The site on this target, a Rap1a immunity protein domain-containing protein from Aestuariivirga litoralis, posed a mixed chemical problem. Aromatic and aliphatic side chains lay among charged and polar ones on a largely helical surface, so a binder had to cover greasy patches without stranding the polar groups beside them.

Target sequence: MSQSGVMTGADLLDICQPQTIDPVYRLKLSECTGYIIGVSDTFDCKNKALGFNWDSARFNNQQKLVATVIEWMHFHPNYLHYQASGLVASALAGTYPCPSSIAGQ

Starting nanobody: QVQLVESGGGLVQAGGSLRLSCAASGRTSDISSMGWFRQAPGKEREFVAVVRLRVDNTDYAHSVKGRFTISRDNAKNTVYLQMNSLKPEDTAVYYCAVLLRLGLLKMKLYWGQGTQVTVSS

The two are predicted to dock like this:
Amino acid sequence: MSQSGVMTGADLLDICQPQTIDPVYRLKLSECTGYIIGVSDTFDCKNKALGFNWDSARFNNQQKLVATVIEWMHFHPNYLHYQASGLVASALAGTYPCPSSIAGQ
Amino acid sequence: QVQLVESGGGLVQAGGSLRLSCAASGRTSDISSMGWFRQAPGKEREFVAVVRLRVDNTDYAHSVKGRFTISRDNAKNTVYLQMNSLKPEDTAVYYCAVLLRLGLLKMKLYWGQGTQVTVSS
């Protein structure tokens, strides 16, 4: 994590893939998981703000959710210098789109 | 380790179509996503399309939505990119990319050698 306190997508991706010999290996994995799950809890199809929402009813496995966000980040390398929270939100919105019928309510 | 072989590139007039193929071999059971990037002369390599196996969905760069379609044949570990309504700005080297799972959360992109697509006006 950078000393500026602003976590970029690149910073988050590094935290999510620590070397096994890193003395804080498990702490970094916990931080990665907590960050991504924390963002995932902020919006759903009925409670959108800032232009983001996602279908949280499709979340059935935290490990799968975290892996899916990491996957998205590898396919969007040009965006990794932006703030990590926005990238996680983008990954979730793109991966778990809300049904159109809910958006019409 | 995974090996990627692209094919299907070539020269085509604007408005035409091409279909790219990429066959993966080796450690194919660990593939989590397959997709395409492209690189035009003097530009950075950019995302084009991906099919994600974990969540079984597809995604596209805005510039190709509605014109390009990604699909795959699981039995052959092959991904396809159908490119319709081609424009001169689609001219680029197209690279197949696969994302391998190396650990619980550790992943790495592997690249093909690229295939040239040239769209004349």

Residues are numbered sequentially along each chain, not by an antibody scheme, and all mutations were in the binder. All structures and binding changes came from a prediction model's assessment of each interface, and nothing was measured.

## Design 1

The mutations were S to T at position 32 in CDR1 and L to A at 109 in CDR3. S32 had grazed the target's E71, while L109 lay against its H74 and F75. Predicted binding was sharply reduced, and no reliable pose emerged. Alanine probably left those rings uncovered, though the threonine may have contributed.

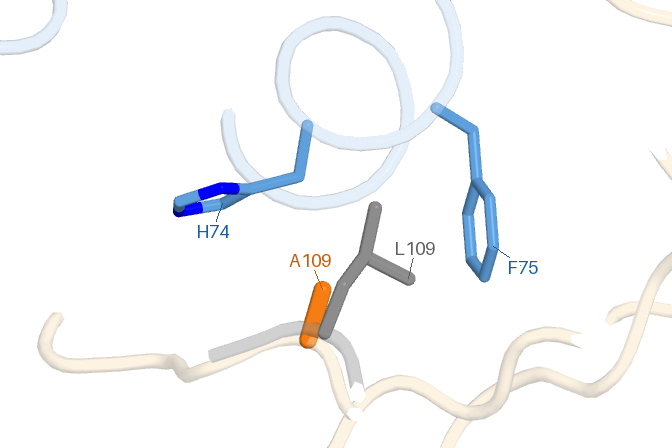
L to A at 109 near H74 and F75, with the old side chain gray, the new one orange and target residues blue. In every panel, a dashed line is a polar contact in that particular model; the text goes by what most predictions agree on, which may be fewer bonds.

## Design 2

This design combined M to V at 34, A to F at 97, K to N at 106 and M to T at 107. The first three had only brushed the target, whereas M107 covered its A67, I70 and E71 and made a backbone hydrogen bond to Q17. The variant was predicted to bind far more weakly than the starting design and could not be placed confidently. Losing methionine's reach was one plausible cause.

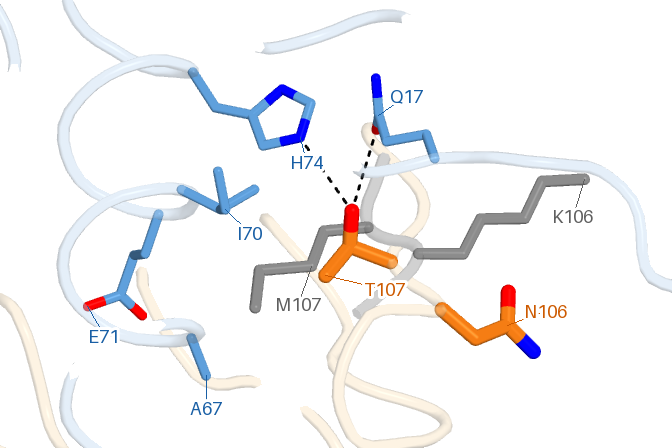
M to T at 107 and K to N at 106, with the target's Q17, A67, I70, E71 and H74.

## Design 3

Next came G to R at 35, V to A at 55, L to Y at 104 and L to N at 109. On the target, G35 had skimmed F75, V55 touched T95, L104 touched Q63 and L109 covered H74 and F75. The predicted call was much worse, with no dependable pose. Arginine may have crowded F75, and asparagine offered little nonpolar cover.

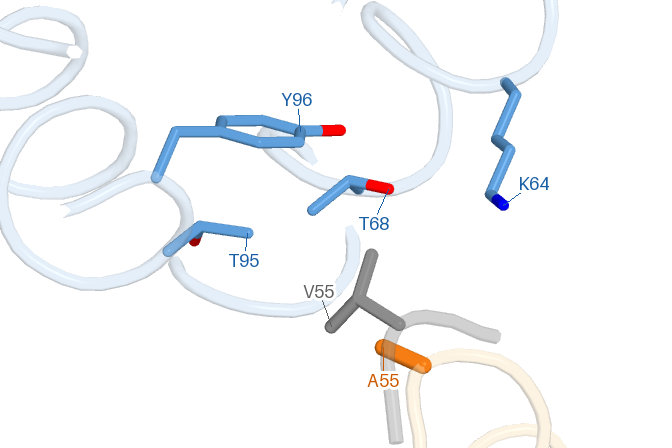
V to A at 55, overlaid on the earlier pose, with the target's K64, T68, T95 and Y96.

## Design 4

The mutations were S to R at 32, V to T at 50, R to K at 52 and L to R at 109. V50 and L109 had rested on the target's F75, R52 hydrogen-bonded to T95, and S32 grazed E71. Computationally, this binder compared unfavorably with the best design so far.

R32 formed a salt bridge with the target's E71, K52 lay against E71, T50 kept touching F75, and R109 hydrogen-bonded to the H74 backbone. These contacts apparently did not repay the loss of packing at 109 and of both CDR2 contacts from 52 and 55 to T95.

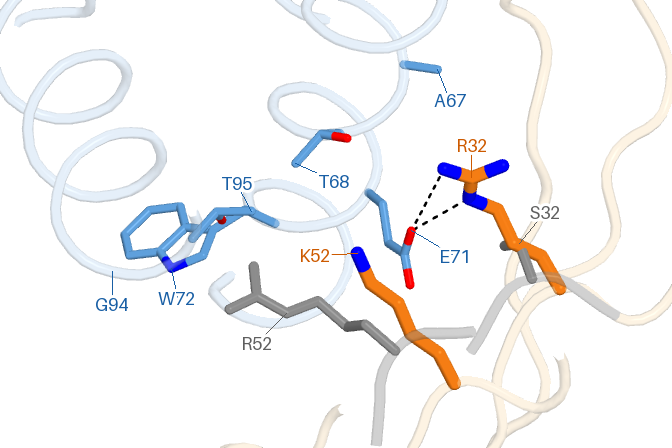
R to K at 52 and S to R at 32, with the target's A67, T68, E71, W72, G94 and T95.

## Design 5

I looked at S to W at 33, R to S at 52, L to F at 99 and L to D at 109. S33 and R52 had hydrogen-bonded to the target's E71 and T95 respectively, and both leucines covered H74 and F75. The prediction was a large loss, without a trustworthy pose. Tryptophan could not reproduce serine's compact hydrogen bond, and aspartate put charge on a greasy patch; either could have mattered.

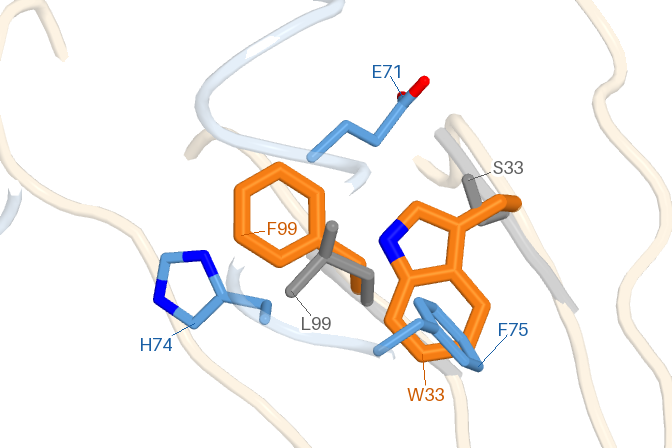
S to W at 33 and L to F at 99, overlaid on the earlier pose, with the target's E71, H74 and F75.

## Design 6

The single mutation was L to Y at position 105, where the CDR3 leucine had sat on the target's V66, A67 and I70. Predicted binding improved, and this became the best design so far.

Tyrosine kept those contacts and reached the target's Q63, which the binder's L104 relinquished. The binder's R54 gained a salt bridge to E71, while R52 lost its hydrogen bond to T95. The broader ring probably covered this stretch of helix more fully.

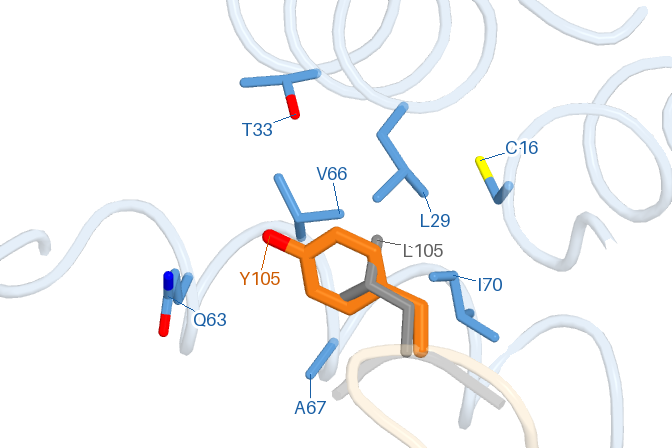
L to Y at 105, with the target's L29, Q63, V66, A67 and I70.

## Design 7

This design carried G to K at 35, L to Y at 99, L to A at 104 and L to A at 109. G35, L99 and L109 had bordered the target's F75, while L104 only brushed L29 and Q63. The variant was expected to bind far more weakly, and no convincing pose appeared. Three simultaneous changes around F75 probably disrupted its enclosure.

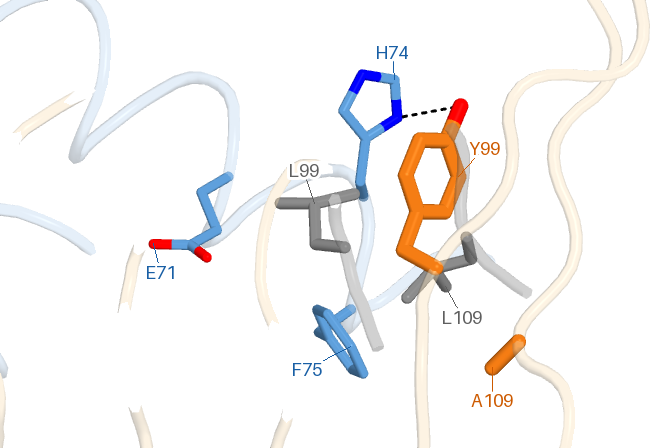
L to Y at 99 and L to A at 109, with the target's E71, H74 and F75.

## Design 8

The mutations were L to D at 99 and M to K at 107. Together the old side chains had covered the target's A67, I70, E71, H74 and F75. The computed call was much worse, with no settled pose. Burying charges is costly, and the aspartate may also have repelled E71.

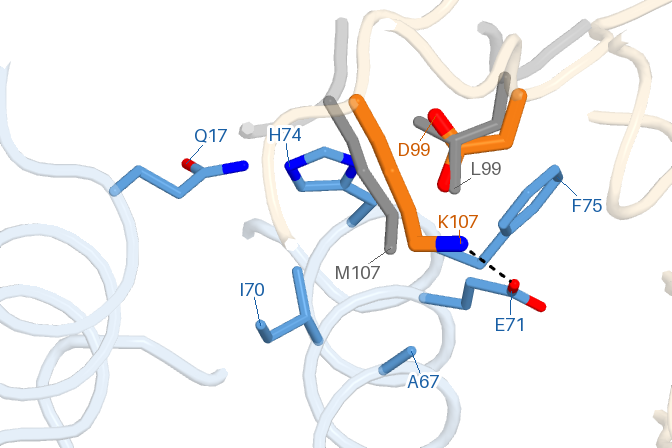
M to K at 107 and L to D at 99, with the target's Q17, A67, I70, E71, H74 and F75.

## Design 9

Here the only mutation was L to W at 99, where leucine had touched the target's E71, H74 and F75. Computationally, it bound comparably to the best design so far and was not kept.

Tryptophan held H74 and F75 but left E71. The binder's S32 and R52 gained hydrogen bonds, while R54 lost its salt bridge, N57 its hydrogen bond and Y105 its contact with the target's I70. A large ring apparently fitted, with gains and losses cancelling.

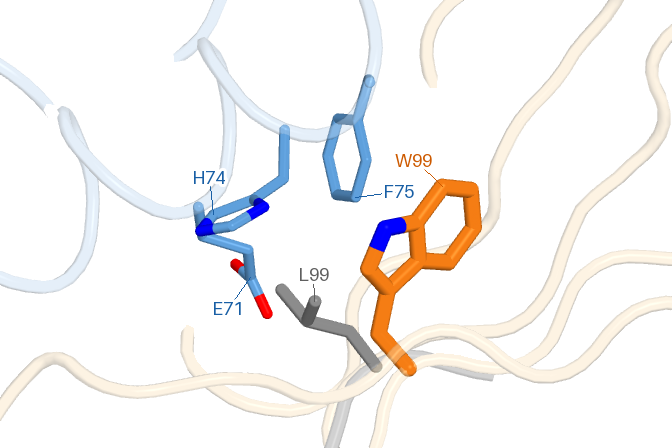
L to W at 99, with the target's E71, H74 and F75.

## Design 10

I examined K to R at 106 with L to M at 109. K106 had grazed the target's Q17, and L109 covered H74 and F75. Binding was predicted to be enhanced, and both mutations were carried forward.

R106 now lay against Q17, and M109 retained both ring contacts. Flexible methionine may have fitted the rings better, or arginine added useful surface; the two were not separated.

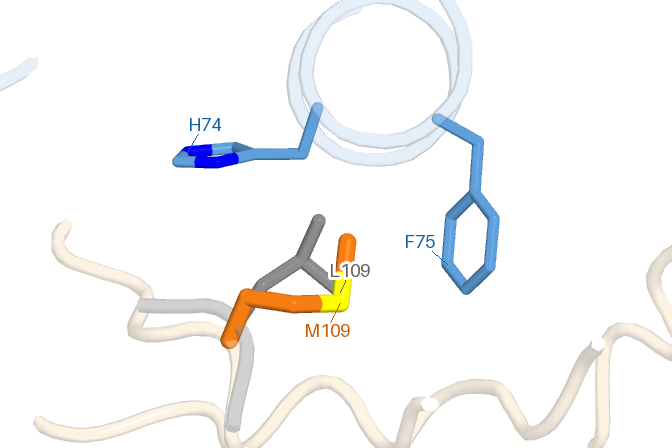
L to M at 109, with the target's H74 and F75.

## Design 11

The mutations were S to M at 32, V to Y at 50, N to W at 57 and L to K at 99. S32 had hydrogen-bonded to the target's E71 and N57 to its T95 backbone, while V50 and L99 flanked F75. Predicted binding fell steeply, leaving no reliable pose. Extra bulk in CDR2 or a charge beside F75 could have been responsible.

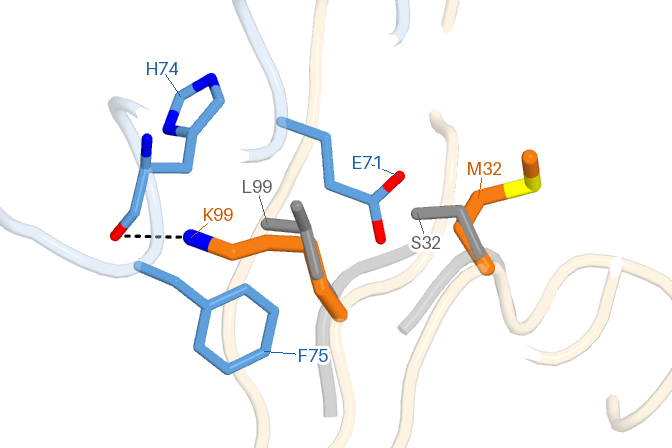
L to K at 99 and S to M at 32, with the target's E71, H74 and F75.

## Design 12

This design paired R to Y at 52 with R to N at 106. R52 by then only skimmed the target's W72, G94 and T95, and R106 rested on Q17. The variant and the best design so far were predicted to bind about the same, so neither mutation was adopted.

Y52 settled against the target's E71, W72 and T95, and N106 kept Q17 while hydrogen-bonding to the P18 backbone. Lost packing by the binder's V55 and M107 may have offset these gains.

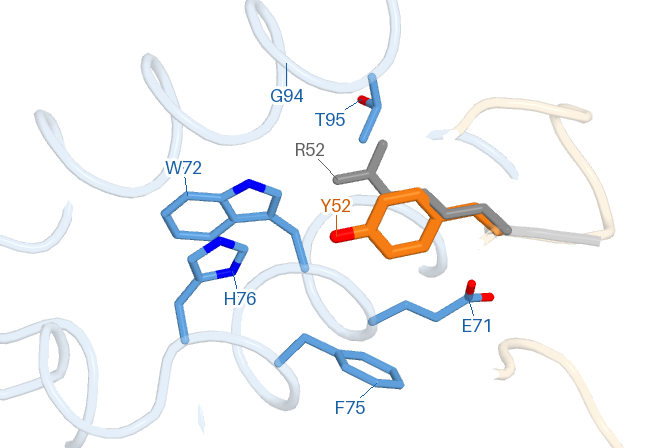
R to Y at 52, with the target's E71, W72, F75, H76, G94 and T95.

## Design 13

The mutation was S to L at 32, removing a hydrogen bond to the target's E71. The predicted call was no real difference, and it was set aside. Leucine leaned on E71 instead, suggesting that the hydrogen bond was replaceable. The binder's R52 also took over from N57 in bonding to T95.

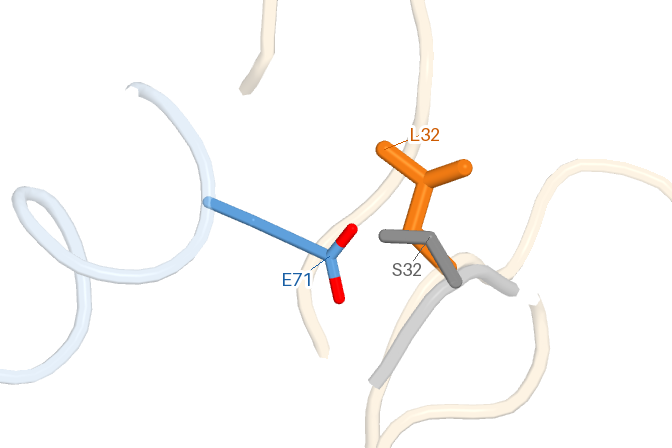
S to L at 32, with the target's E71.

## Design 14

This design combined S to L at 32, M to A at 34, R to Y at 52 and N to Q at 57. S32 and N57 had hydrogen-bonded to the target's E71 and T95 backbone respectively, while M34 and R52 made only glancing contacts. Computationally, it bound favorably, and all four mutations entered the best design so far.

L32 touched the target's E71, Y52 covered E71, W72 and T95, and Q57 lay on T95 and P97. A34 remained marginal, and the binder's V55 shifted from T95 to T68. Broader CDR2 packing may have helped, but L32 and Y52 had each appeared in neutral designs, and no single mutation could be credited.

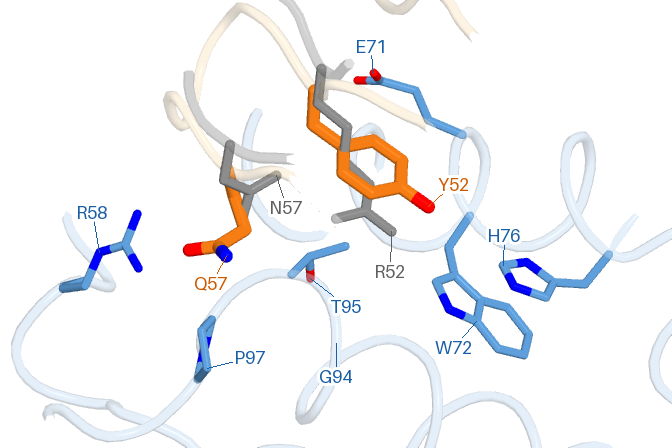
R to Y at 52 and N to Q at 57, with the target's R58, E71, W72, G94, T95 and P97.

## Design 15

I looked at R to H at 106, where arginine had rested on the target's Q17. It did essentially nothing to predicted binding, so arginine stayed. Histidine kept the contact and added a hydrogen bond to the Q17 backbone, suggesting that this spot accepted varied polar side chains.

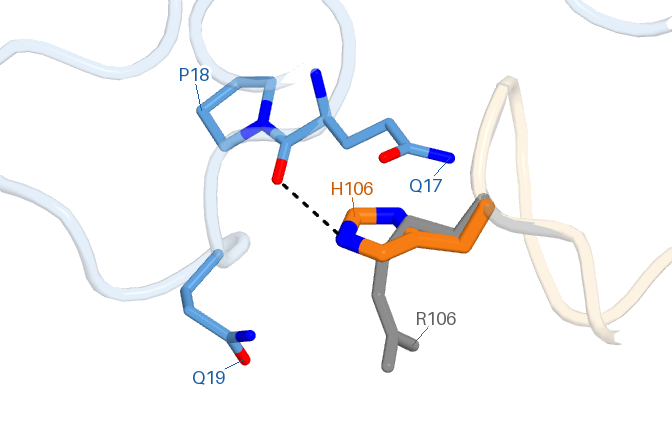
R to H at 106, with the target's Q17, P18 and Q19.

## Design 16

The mutations were A to M at 34, Q to V at 57, L to G at 104 and R to N at 106. A34 and L104 had been peripheral, Q57 lay on the target's T95 and P97, and R106 on Q17. Predicted binding was about unchanged, and none was retained.

V57 preserved both contacts, N106 held Q17 and bonded to the P18 backbone, M34 stayed marginal, and G104 made no lasting contact. These positions seemed permissive.

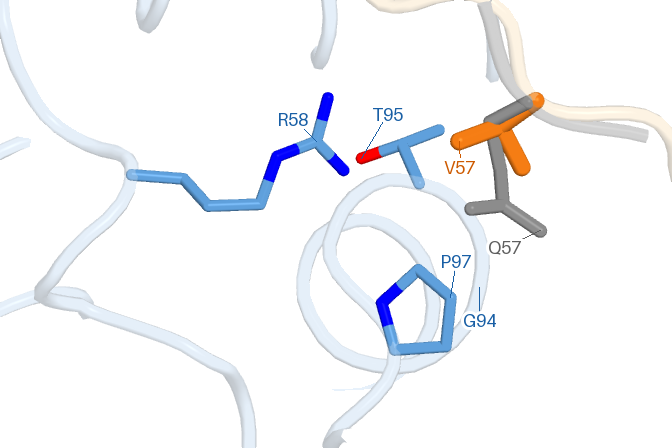
Q to V at 57, with the target's R58, G94, T95 and P97.

## Design 17

This design had G to S at 35 and M to S at 107. G35 had skimmed the target's F75, and M107 spanned A67, I70, E71 and H74. The variant was predicted to bind far more weakly, with no credible pose. Serine was probably too short and polar to replace methionine, though a side chain at 35 may also have hurt.

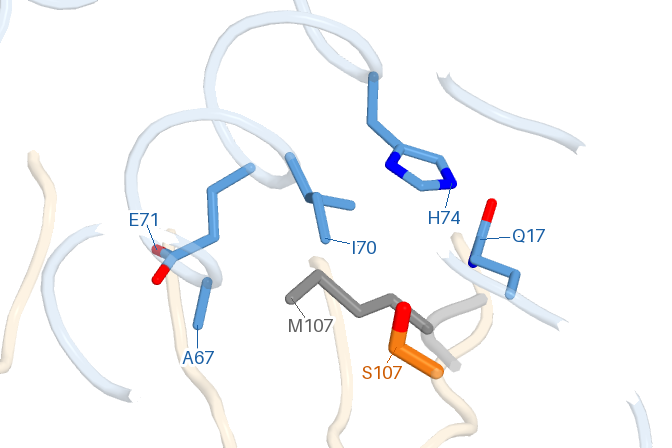
M to S at 107, overlaid on the earlier pose, with the target's Q17, A67, I70, E71 and H74.

## Design 18

The mutations were Y to L at 52 and L to T at 99. Y52 had covered the target's E71, W72 and T95, and L99 its E71, H74 and F75. The computed call was much worse.

L52 kept only T95, and T99 only H74 and F75. The binder's S33 also lost its hydrogen bond to E71. Despite new contacts elsewhere, the smaller side chains probably left E71 poorly enclosed.

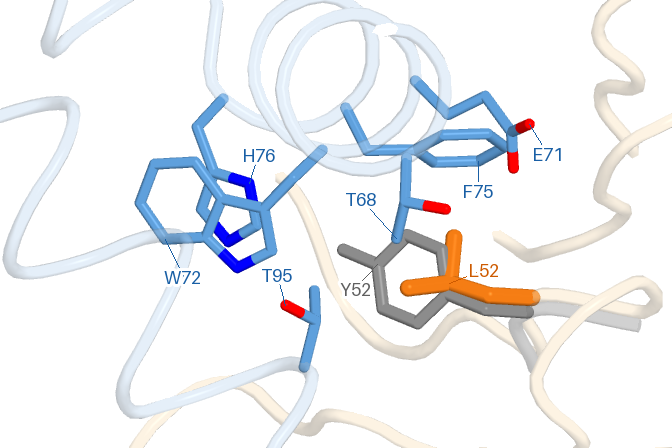
Y to L at 52, with the target's T68, E71, W72, F75, H76 and T95.

## Design 19

This design paired L to F at 99 with Y to F at 105. L99 had touched the target's E71, H74 and F75, while Y105 spanned L29, Q63, V66, A67 and I70. Computationally, it compared very unfavorably with the best design so far.

F99 traded F75 for I70, F105 touched only Y25 and L29, and the binder's M107 lost E71 and H74. CDR3 appeared to have shifted, whether through the missing hydroxyl, the new ring at 99, or both.

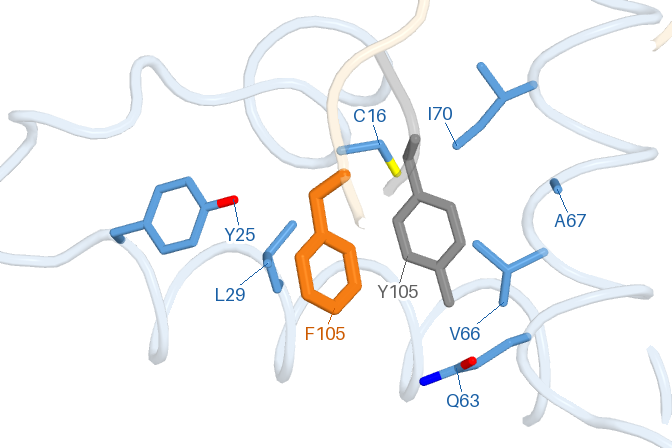
Y to F at 105, with the target's Y25, L29, Q63, V66, A67 and I70.

## What the predictions favored

The overall best was design 14, which included the mutations from designs 6 and 10. It had a confidently modelled interface and was predicted to bind far better than the start.

Final sequence: QVQLVESGGGLVQAGGSLRLSCAASGRTSDILSAGWFRQAPGKEREFVAVVYLRVDQTDYAHSVKGRFTISRDNAKNTVYLQMNSLKPEDTAVYYCAVLLRLGLYRMKMYWGQGTQVTVSS

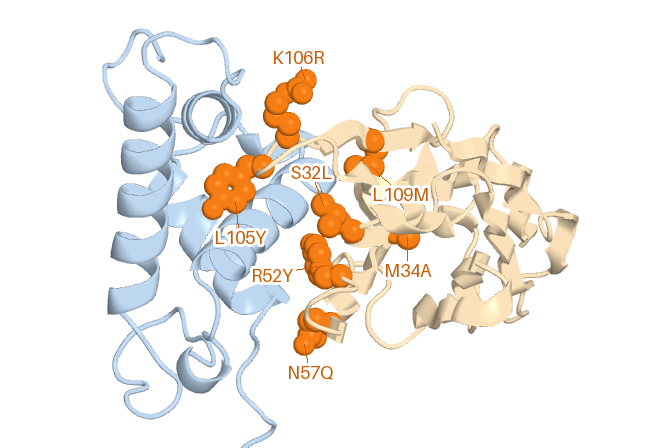
The final complex, with the target pale blue, the binder pale orange and side chains differing from the start as orange spheres.

The predictions favored a nonpolar enclosure for the target's H74 and F75, built from the binder's F37, F47, V50, L99 and M109. Tryptophan was tolerated at 99, and leucine or methionine served at 109. Along the target's Q63 to I70, they favored tyrosine at 105, the only gain traced to one mutation, with methionine at 107 continuing the cover.

The target's E71 was met by a hydrogen bond from S33 and a salt bridge from R54, with L32 and Y52 packed alongside. Y52 and Q57 extended the interface to the target's W72, T95 and P97. Binder positions 34, 57, 104 and 106 appeared to allow some variety.

The predictions disfavored charged or small polar residues at 99, 107 and 109, alanine at 109, and any tested replacement of G35, although each came only in combination with other mutations. Extra hydrogen bonds and salt bridges did not appear to compensate for lost nonpolar packing.